Mutational analysis of a minibinder against a beta/gamma crystallin domain protein

The target is a beta/gamma crystallin 'Greek key' domain-containing protein from Pelobatoidea.

Target sequence: MSGIELFSERDFKGDSVSLDADTADLRLAGFDNYTKSMRITGDPWVVFAEVSYKGEFKAYKEGDYASIPSFENKISSVRVVKGGLSDPEITVYEHVNYGGRAVTLKKNAEDLRTYGFDKMISSHKVSRGGWILYENTHYQGNKMLALAGDQVPNYVPLGWNDKVSSIKLISALAANE

Starting binder sequence: QRRKIRISKELLARIANDPAARRFIRRIIRRPGRGGSSREYRALIFEMLEALQAELEAEEAEQ

A model of the two together, with the target as the first chain:
Amino acid sequence: MSGIELFSERDFKGDSVSLDADTADLRLAGFDNYTKSMRITGDPWVVFAEVSYKGEFKAYKEGDYASIPSFENKISSVRVVKGGLSDPEITVYEHVNYGGRAVTLKKNAEDLRTYGFDKMISSHKVSRGGWILYENTHYQGNKMLALAGDQVPNYVPLGWNDKVSSIKLISALAANE
Amino acid sequence: QRRKIRISKELLARIANDPAARRFIRRIIRRPGRGGSSREYRALIFEMLEALQAELEAEEAEQ
């Protein structure tokens, strides 16, 4: 029973919308750039500053967020990390359409040369958790988010073909008072 | 007037597959130069969402 409830005012006041699935465009829910507090139940959620899961993003664990200092009035799309962050697993493939050699990762990979896979990835599947793929080693450079359930068959139209050098597990914020 | 709206995966799919709902929302999103406030446009969206949600709930109750 995973969900995110967005509130138009701090302290869980004002208008609210409850979502139980990835939502690409909060304008369709009347909540684009309109959230000042939120509640997350179950699995973690990633909020995005632009529609269609674009722009700055931040992950939040289950909890009550009476304010959202870095994202107040900035949330335009949201995704759930189905199954949570435990037992993470991503499989990356040498060729498009999940072809060629494959490497399955269950932990951070700060330098894909260790796996013979530096700047070779053309597709991926994420079975569990949340992952950030980086253009340079040691988690540097441009980055791309990959979440549980994602199946990306072709990096070429995304501009990511043969560019990934490191891969890191996402970390999520917890509610603090 | 505070609104509480539940948007399920099923409601999102209904909106995505309903040409009238998509056309309505596109008109609202595409009207940046109209004199109406964002509050007015939000109220219209909430009204549509509430109606569609009520339809889904009625359909579930009939099953």

All structures here are computed, and each change in binding is a model's judgment of the interface rather than a measurement.

The first mutant is Arg2Ile/Leu12Ala. In the starting binder, loop residue Arg2 rests against target Gly14, and Leu12 in helix 1 against target Thr23. The mutant is a far poorer predicted binder and cannot be placed reliably on the target, so the starting design remains the incumbent. Shortening Leu12 may remove useful nonpolar packing, although the two mutations are not separated.

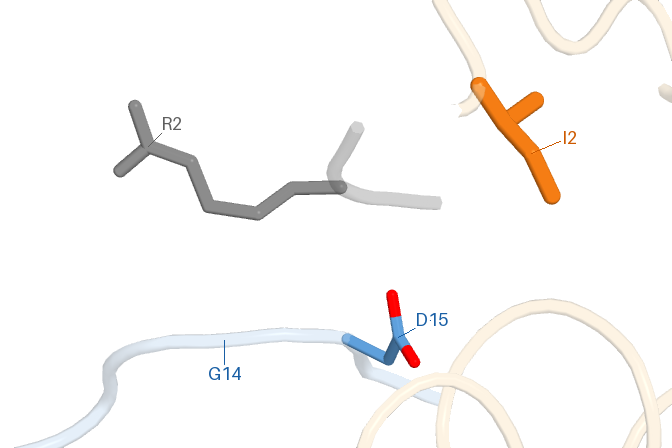
Arg2Ile overlaid on the incumbent's pose near target Gly14 and Asp15, with the old side chain gray, the new one orange and target residues blue. Each close-up shows one of several predicted models, with close polar atoms joined by dashes; some don't hold up in repeat predictions, and the text doesn't count them.

Arg2Pro/Lys4His changes the same loop residue together with Lys4, which lies in the binder's strand and only grazes target Glu5 and Ser16. The pair is predicted to improve binding and is carried forward. Pro2 keeps the contact with target Gly14, His4 hydrogen-bonds to target Ser16, and binder Ile15 reaches target Leu28. Arginine is thus dispensable at position 2, and the gain may reflect the new bond or a stiffer approach to the strand.

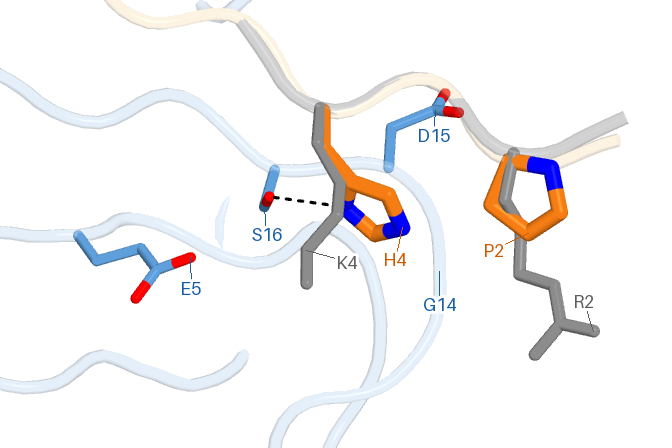
Arg2Pro and Lys4His with target Glu5, Gly14, Asp15 and Ser16.

In Ile7Val/Pro32His, the original strand residue Ile7 contacts target Val17, Leu19 and Ala29 and pairs with the backbone of Ser18, while Pro32 in helix 2 has no persistent partner. This mutant is superior by the score and becomes the incumbent. Val7 keeps all those contacts except Ala29, and His32 remains unengaged. Elsewhere, binder Tyr41 bonds to the backbone of target Arg27, binder Ile15 leaves target Leu28, and binder Glu10 nears the like-charged target Asp20. Contacts at the mutated sites do not explain the gain.

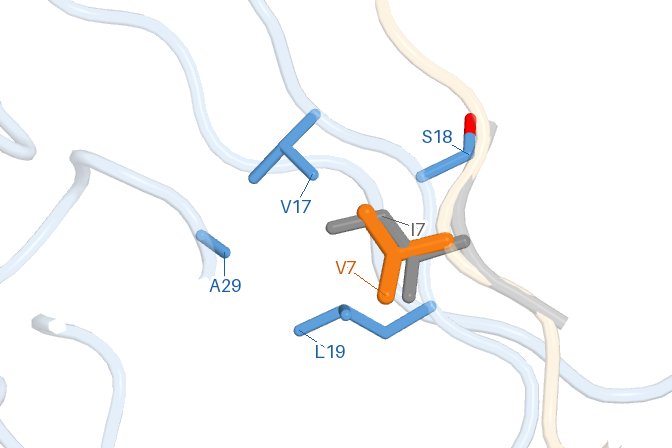
Ile7Val with target Val17, Ser18, Leu19 and Ala29.

Ile5Gln/Ile45Met replaces Ile5, whose backbone pairs with target Ser16 and Ser18, and Ile45 in helix 3, which lies against target Ala29 and Gly30. The combination is predicted to be severely damaging and is discarded. No reliable binding geometry emerges. Glutamine is polar and favors strands less than isoleucine, so it may undermine the pairing, but this mutant alone cannot assign the cause.

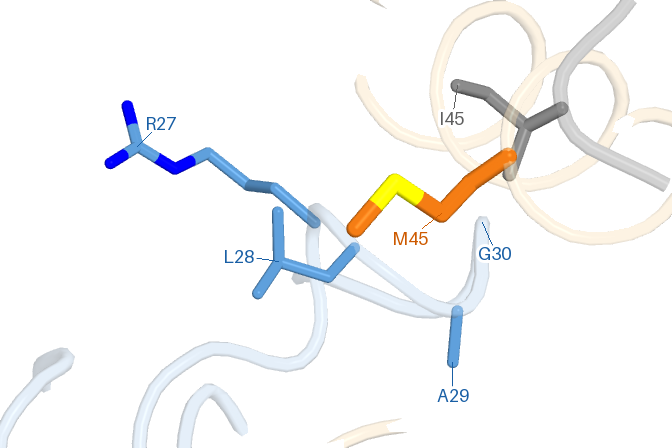
Ile45Met overlaid on the incumbent's pose beside target Arg27, Leu28, Ala29 and Gly30.

Tyr41Asn/Arg42Glu/Phe46Tyr alters helix 3. Tyr41 bonds to the backbone of target Arg27 and touches Gly30, Arg42 bonds to the backbone of target Gly30 and touches Tyr34, and Phe46 meets target Asp15, Gly30 and Phe31. The set is computed to be highly unfavorable and is not kept. Asn41 disengages, Glu42 makes only glancing contact, and Tyr46 retains just target Phe31. Glutamate cannot replace arginine as a hydrogen-bond donor and may be repelled by target Asp15, though all three mutations could contribute.

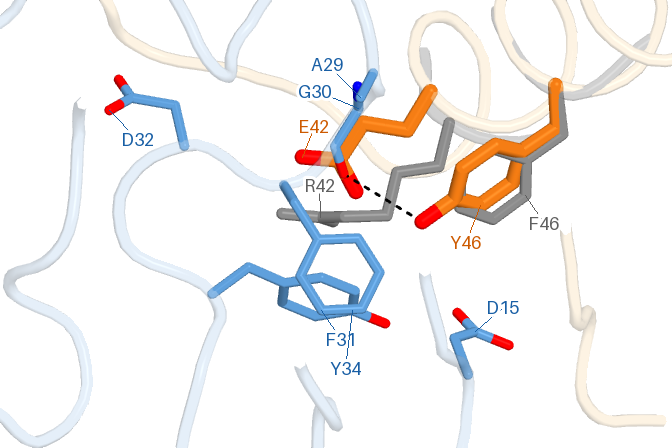
Phe46Tyr and Arg42Glu with target Asp15, Gly30, Phe31, Asp32 and Tyr34.

Gly36Met/Ser38Val/Ile45Met changes two residues without lasting target contacts, Gly36 in a loop and Ser38 in helix 3, plus Ile45 over target Ala29 and Gly30. The result is a far better predicted binder, and all three mutations are kept. Met36 stays free, Val38 meets target Tyr34, and Met45 covers target Leu28 and Ala29. Binder His32 now packs against and hydrogen-bonds to target Tyr34, and binder Ile5 reaches target Val17, while binder Arg42 and Phe46 shed some contacts. Better nonpolar coverage plausibly underlies the gain. Since methionine is accommodated here, Ile5Gln becomes the likelier cause of the loss with Ile5Gln/Ile45Met.

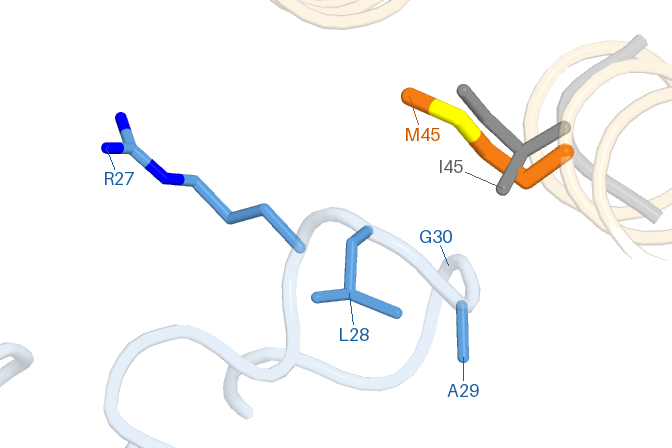
Ile45Met with target Arg27, Leu28, Ala29 and Gly30.

His4Lys/His32Arg replaces the histidines that hydrogen-bond to target Ser16 and Tyr34, respectively. The exchange is predicted to be tolerated, with no clear gain, and the incumbent stands. Lys4 forms a salt bridge with target Glu5, Arg32 preserves the bond to Tyr34, and binder Tyr41 bonds to target Asp32. One set of polar interactions appears to substitute for another.

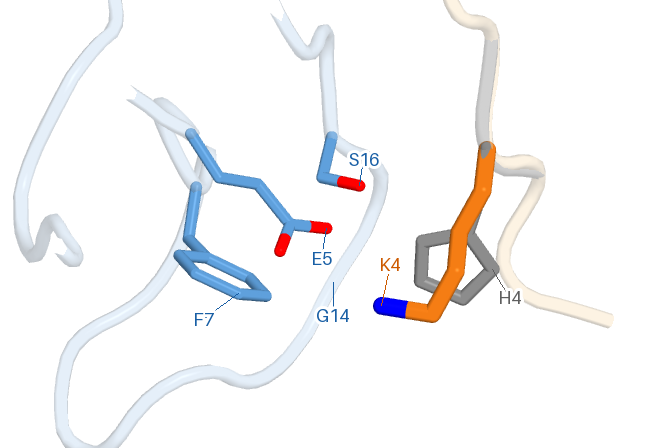
His4Lys with target Glu5, Phe7, Gly14 and Ser16.

Ile5Asn/Met45Glu changes Ile5, which pairs with the target strand and now rests on its Val17, and Met45, which covers target Leu28 and Ala29. The mutations are predicted to impair binding severely and are dropped. The binder finds no dependable position on the target. Placing an amide and a charge against nonpolar surfaces probably costs both packing and hydration, though their shares cannot be separated.

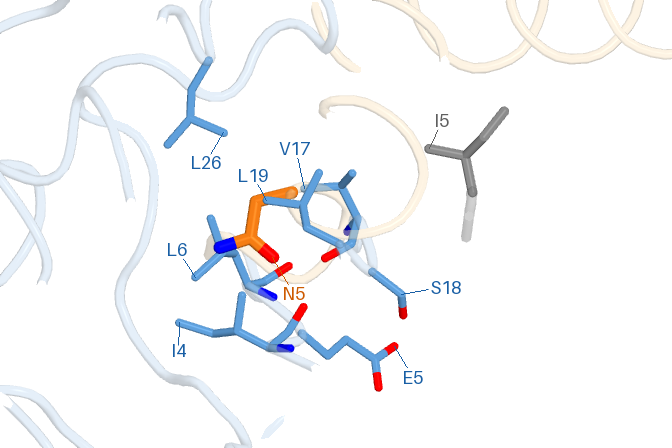
Ile5Asn overlaid on the incumbent's pose near target Val17, Ser18 and Leu19.

His4Lys/Val38Pro again replaces the partner of target Ser16, now with the valine that rests on target Tyr34. Predicted binding is essentially unchanged, and neither mutation is adopted. Lys4 again pairs with target Glu5, and Pro38 still touches Tyr34, suggesting that either compact nonpolar residue serves. Binder Tyr41 and Arg42 lose their bonds to the target backbone, perhaps offset by new contacts from Tyr41 to target Asp32 and Tyr34.

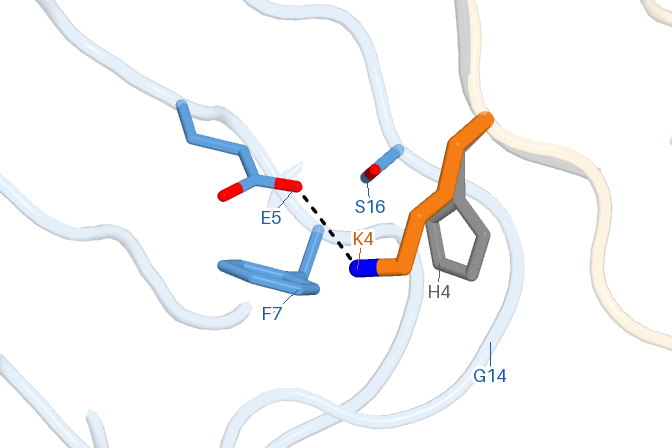
His4Lys, in the mutant that also carries Val38Pro, with target Glu5, Phe7, Gly14 and Ser16.

Lys9Val/Ile29Glu spans helices 1 and 2. Lys9 bonds through its backbone to target Asp20, touches Ala21 and lies near the like-charged target Lys82, while Ile29 leans on target Arg27. By the score, this mutant is far inferior to the incumbent. Val9 only brushes target Asp20 and Ala21, whereas Glu29 stays against target Arg27 and adds a salt bridge. Packing shifts elsewhere, with binder Ile5 leaving target Val17. The lost hold on Asp20 and Ala21 may outweigh the seemingly better charge pairing, although glutamate could also be costly in place of a nonpolar residue.

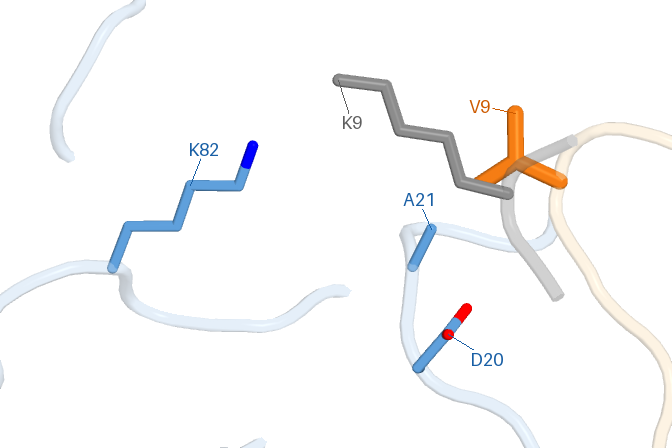
Lys9Val with target Asp20, Ala21 and Lys82.

Arg3Tyr/Val7Ser/Ile25Tyr alters two strand residues and one in helix 2. The backbone of Arg3 bonds to target Asp15 and Ser16, Val7 pairs with target Ser18 and contacts Val17 and Leu19, and Ile25 meets target Leu28. The trio is computed to be very unfavorable and is rejected. With no trustworthy bound structure, new contacts cannot be assigned. Serine probably gives up the nonpolar packing of valine, and either tyrosine may add to the disruption.

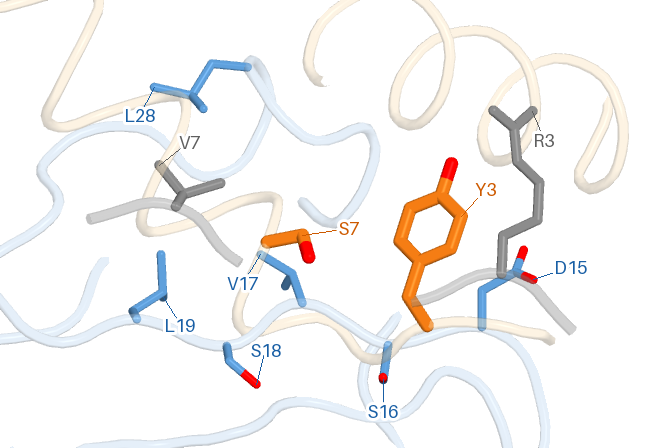
Val7Ser and Arg3Tyr overlaid on the incumbent's pose along target Asp15 to Leu19, with Leu28.

Ile5Asn/Arg42Trp replaces the strand residue over target Val17 together with Arg42, which in the incumbent forms a salt bridge with target Asp15, touches Phe31 and bonds to the backbone of Gly30. A much poorer predicted binder results, and the incumbent is retained. Its placement on the target is again uncertain. Tryptophan cannot supply the salt bridge, but every mutant with a polar residue at position 5 behaves this way, so Asn5 alone might suffice.

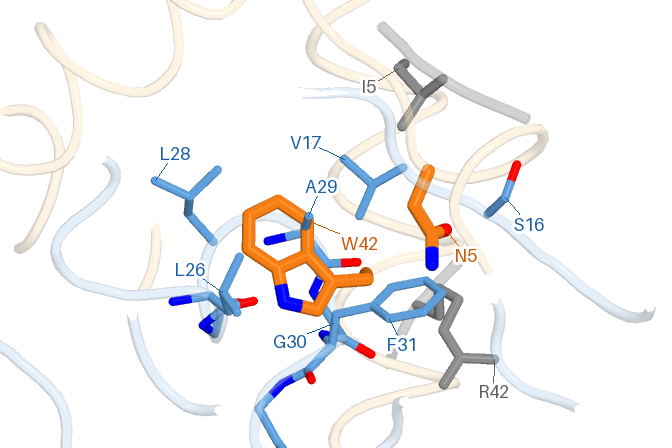
Arg42Trp and Ile5Asn overlaid on the incumbent's pose near target Ser16, Val17, Gly30 and Phe31.

Val38Met/Leu49Val changes two helix 3 residues, Val38 against target Tyr34 and Leu49 against target Leu28 and Ala29. The pair is predicted to be highly damaging and is set aside. Met38 makes no lasting contact, Val49 scarcely reaches the leucine's partners, and binder His32 releases target Tyr34. New contacts from binder Arg42, Met45 and Phe46 apparently do not compensate. Both replacements are nonpolar, which suggests that length and shape matter as well.

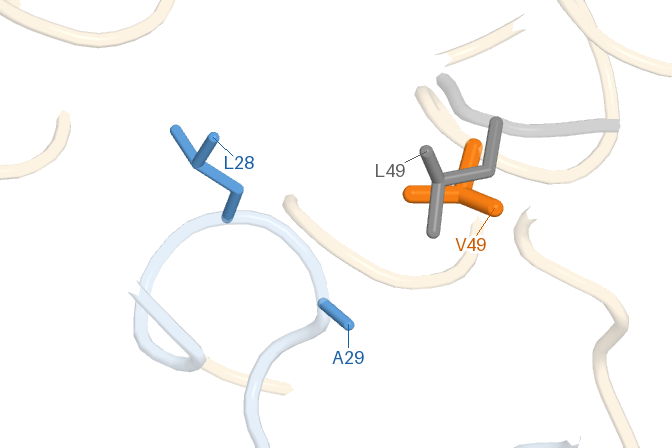
Leu49Val with target Leu28 and Ala29.

In Arg42Ile/Met45Val, the residues replaced are the arginine that engages target Asp15, Gly30 and Phe31 and the methionine over target Leu28 and Ala29. Predicted binding is greatly impaired, leaving the incumbent in place. Ile42 touches only target Tyr34, Val45 shifts to target Ala29 and Gly30, and binder Leu49 also loses target Leu28. The missing polar bonds of arginine and the thinner coverage of Leu28 are both plausible causes.

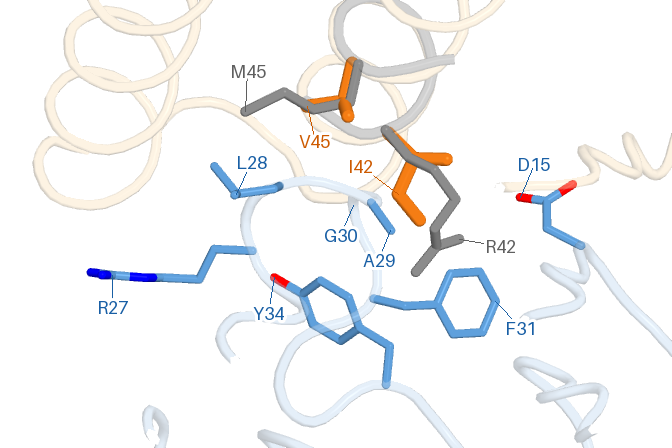
Arg42Ile and Met45Val with target Asp15, Leu28, Ala29, Gly30, Phe31 and Tyr34.

Tyr41His/Leu49Gln substitutes Tyr41, which bonds to the backbone of target Arg27 and touches Gly30, and Leu49, which sits on target Leu28 and Ala29. This mutant is markedly inferior by the score and is not adopted. His41 disengages, while Gln49 touches target Ala29 and bonds to its backbone but loses Leu28. Among other shifts, binder His32 loses its bond to target Tyr34. The new hydrogen bond seems too little to replace the reach of tyrosine and the packing of leucine.

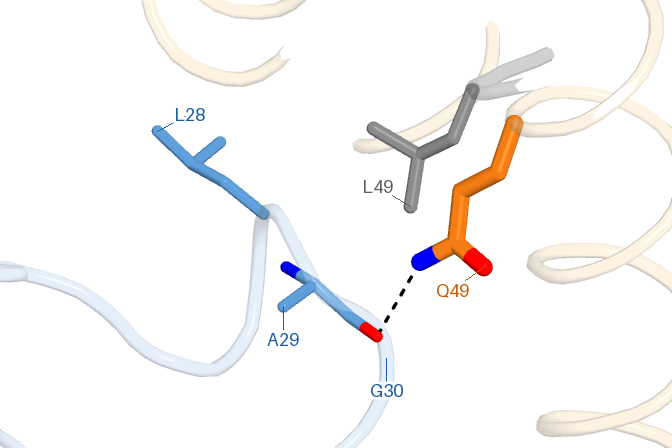
Leu49Gln with target Leu28, Ala29 and Gly30.

His4Met/Leu49Ala replaces the histidine bonded to target Ser16 and the leucine on target Leu28 and Ala29. The change is computed to be strongly unfavorable and is discarded. Met4 merely grazes Ser16, Ala49 has no persistent partner, and binder His32 again leaves target Tyr34. Valine, glutamine and alanine at position 49 all accompany large losses, pointing to a need for leucine's nonpolar reach, although none is tested alone.

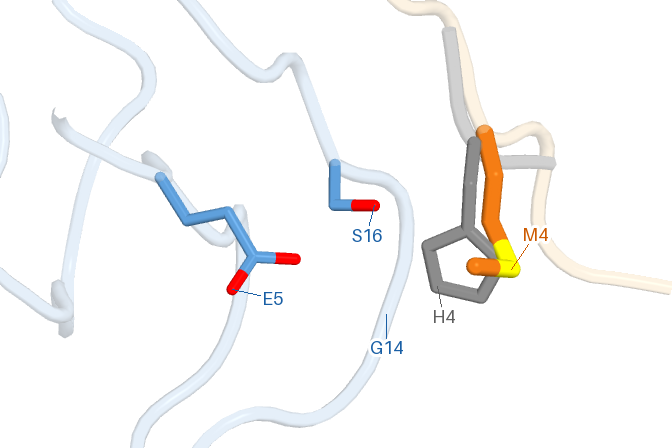
His4Met with target Glu5, Gly14 and Ser16.

The best design overall is Arg2Pro/Lys4His/Ile7Val/Pro32His/Gly36Met/Ser38Val/Ile45Met, a far better predicted binder than the start, with a confidently modelled interface.

Final binder sequence: QPRHIRVSKELLARIANDPAARRFIRRIIRRHGRGMSVREYRALMFEMLEALQAELEAEEAEQ

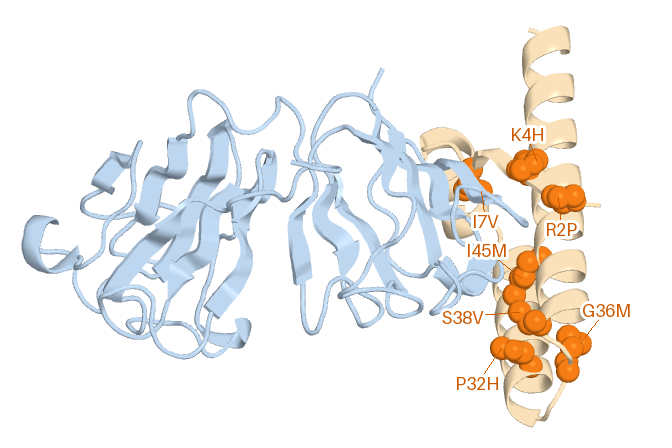
The final complex, with the target pale blue, the binder pale orange and side chains that differ from the start as orange spheres.

The predictions favor a binder that pairs a strand with target Ser16 to Ser18 and lays a helix across target Arg27 to Tyr34. Because mutations come in groups, individual preferences are inferred. In the binder's strand, branched nonpolar residues suit positions 5 and 7, over target Val17 and Leu19, while position 4 accepts histidine or lysine. In helix 3, Met45 and Leu49 cover target Leu28 and Ala29, Phe46 meets target Phe31, Tyr41 offers a long hydrogen-bonding side chain, and Arg42 complements target Asp15. Target Tyr34 is best served by a compact nonpolar residue at binder position 38 and a hydrogen-bonding one at 32. The predictions disfavor mutants with polar residues at 5, 7, 45 or 49, shorter side chains at 12, 45 or 49, or a replacement for Tyr41 or Arg42, and an added salt bridge or hydrogen bond is not expected to make up reliably for lost packing.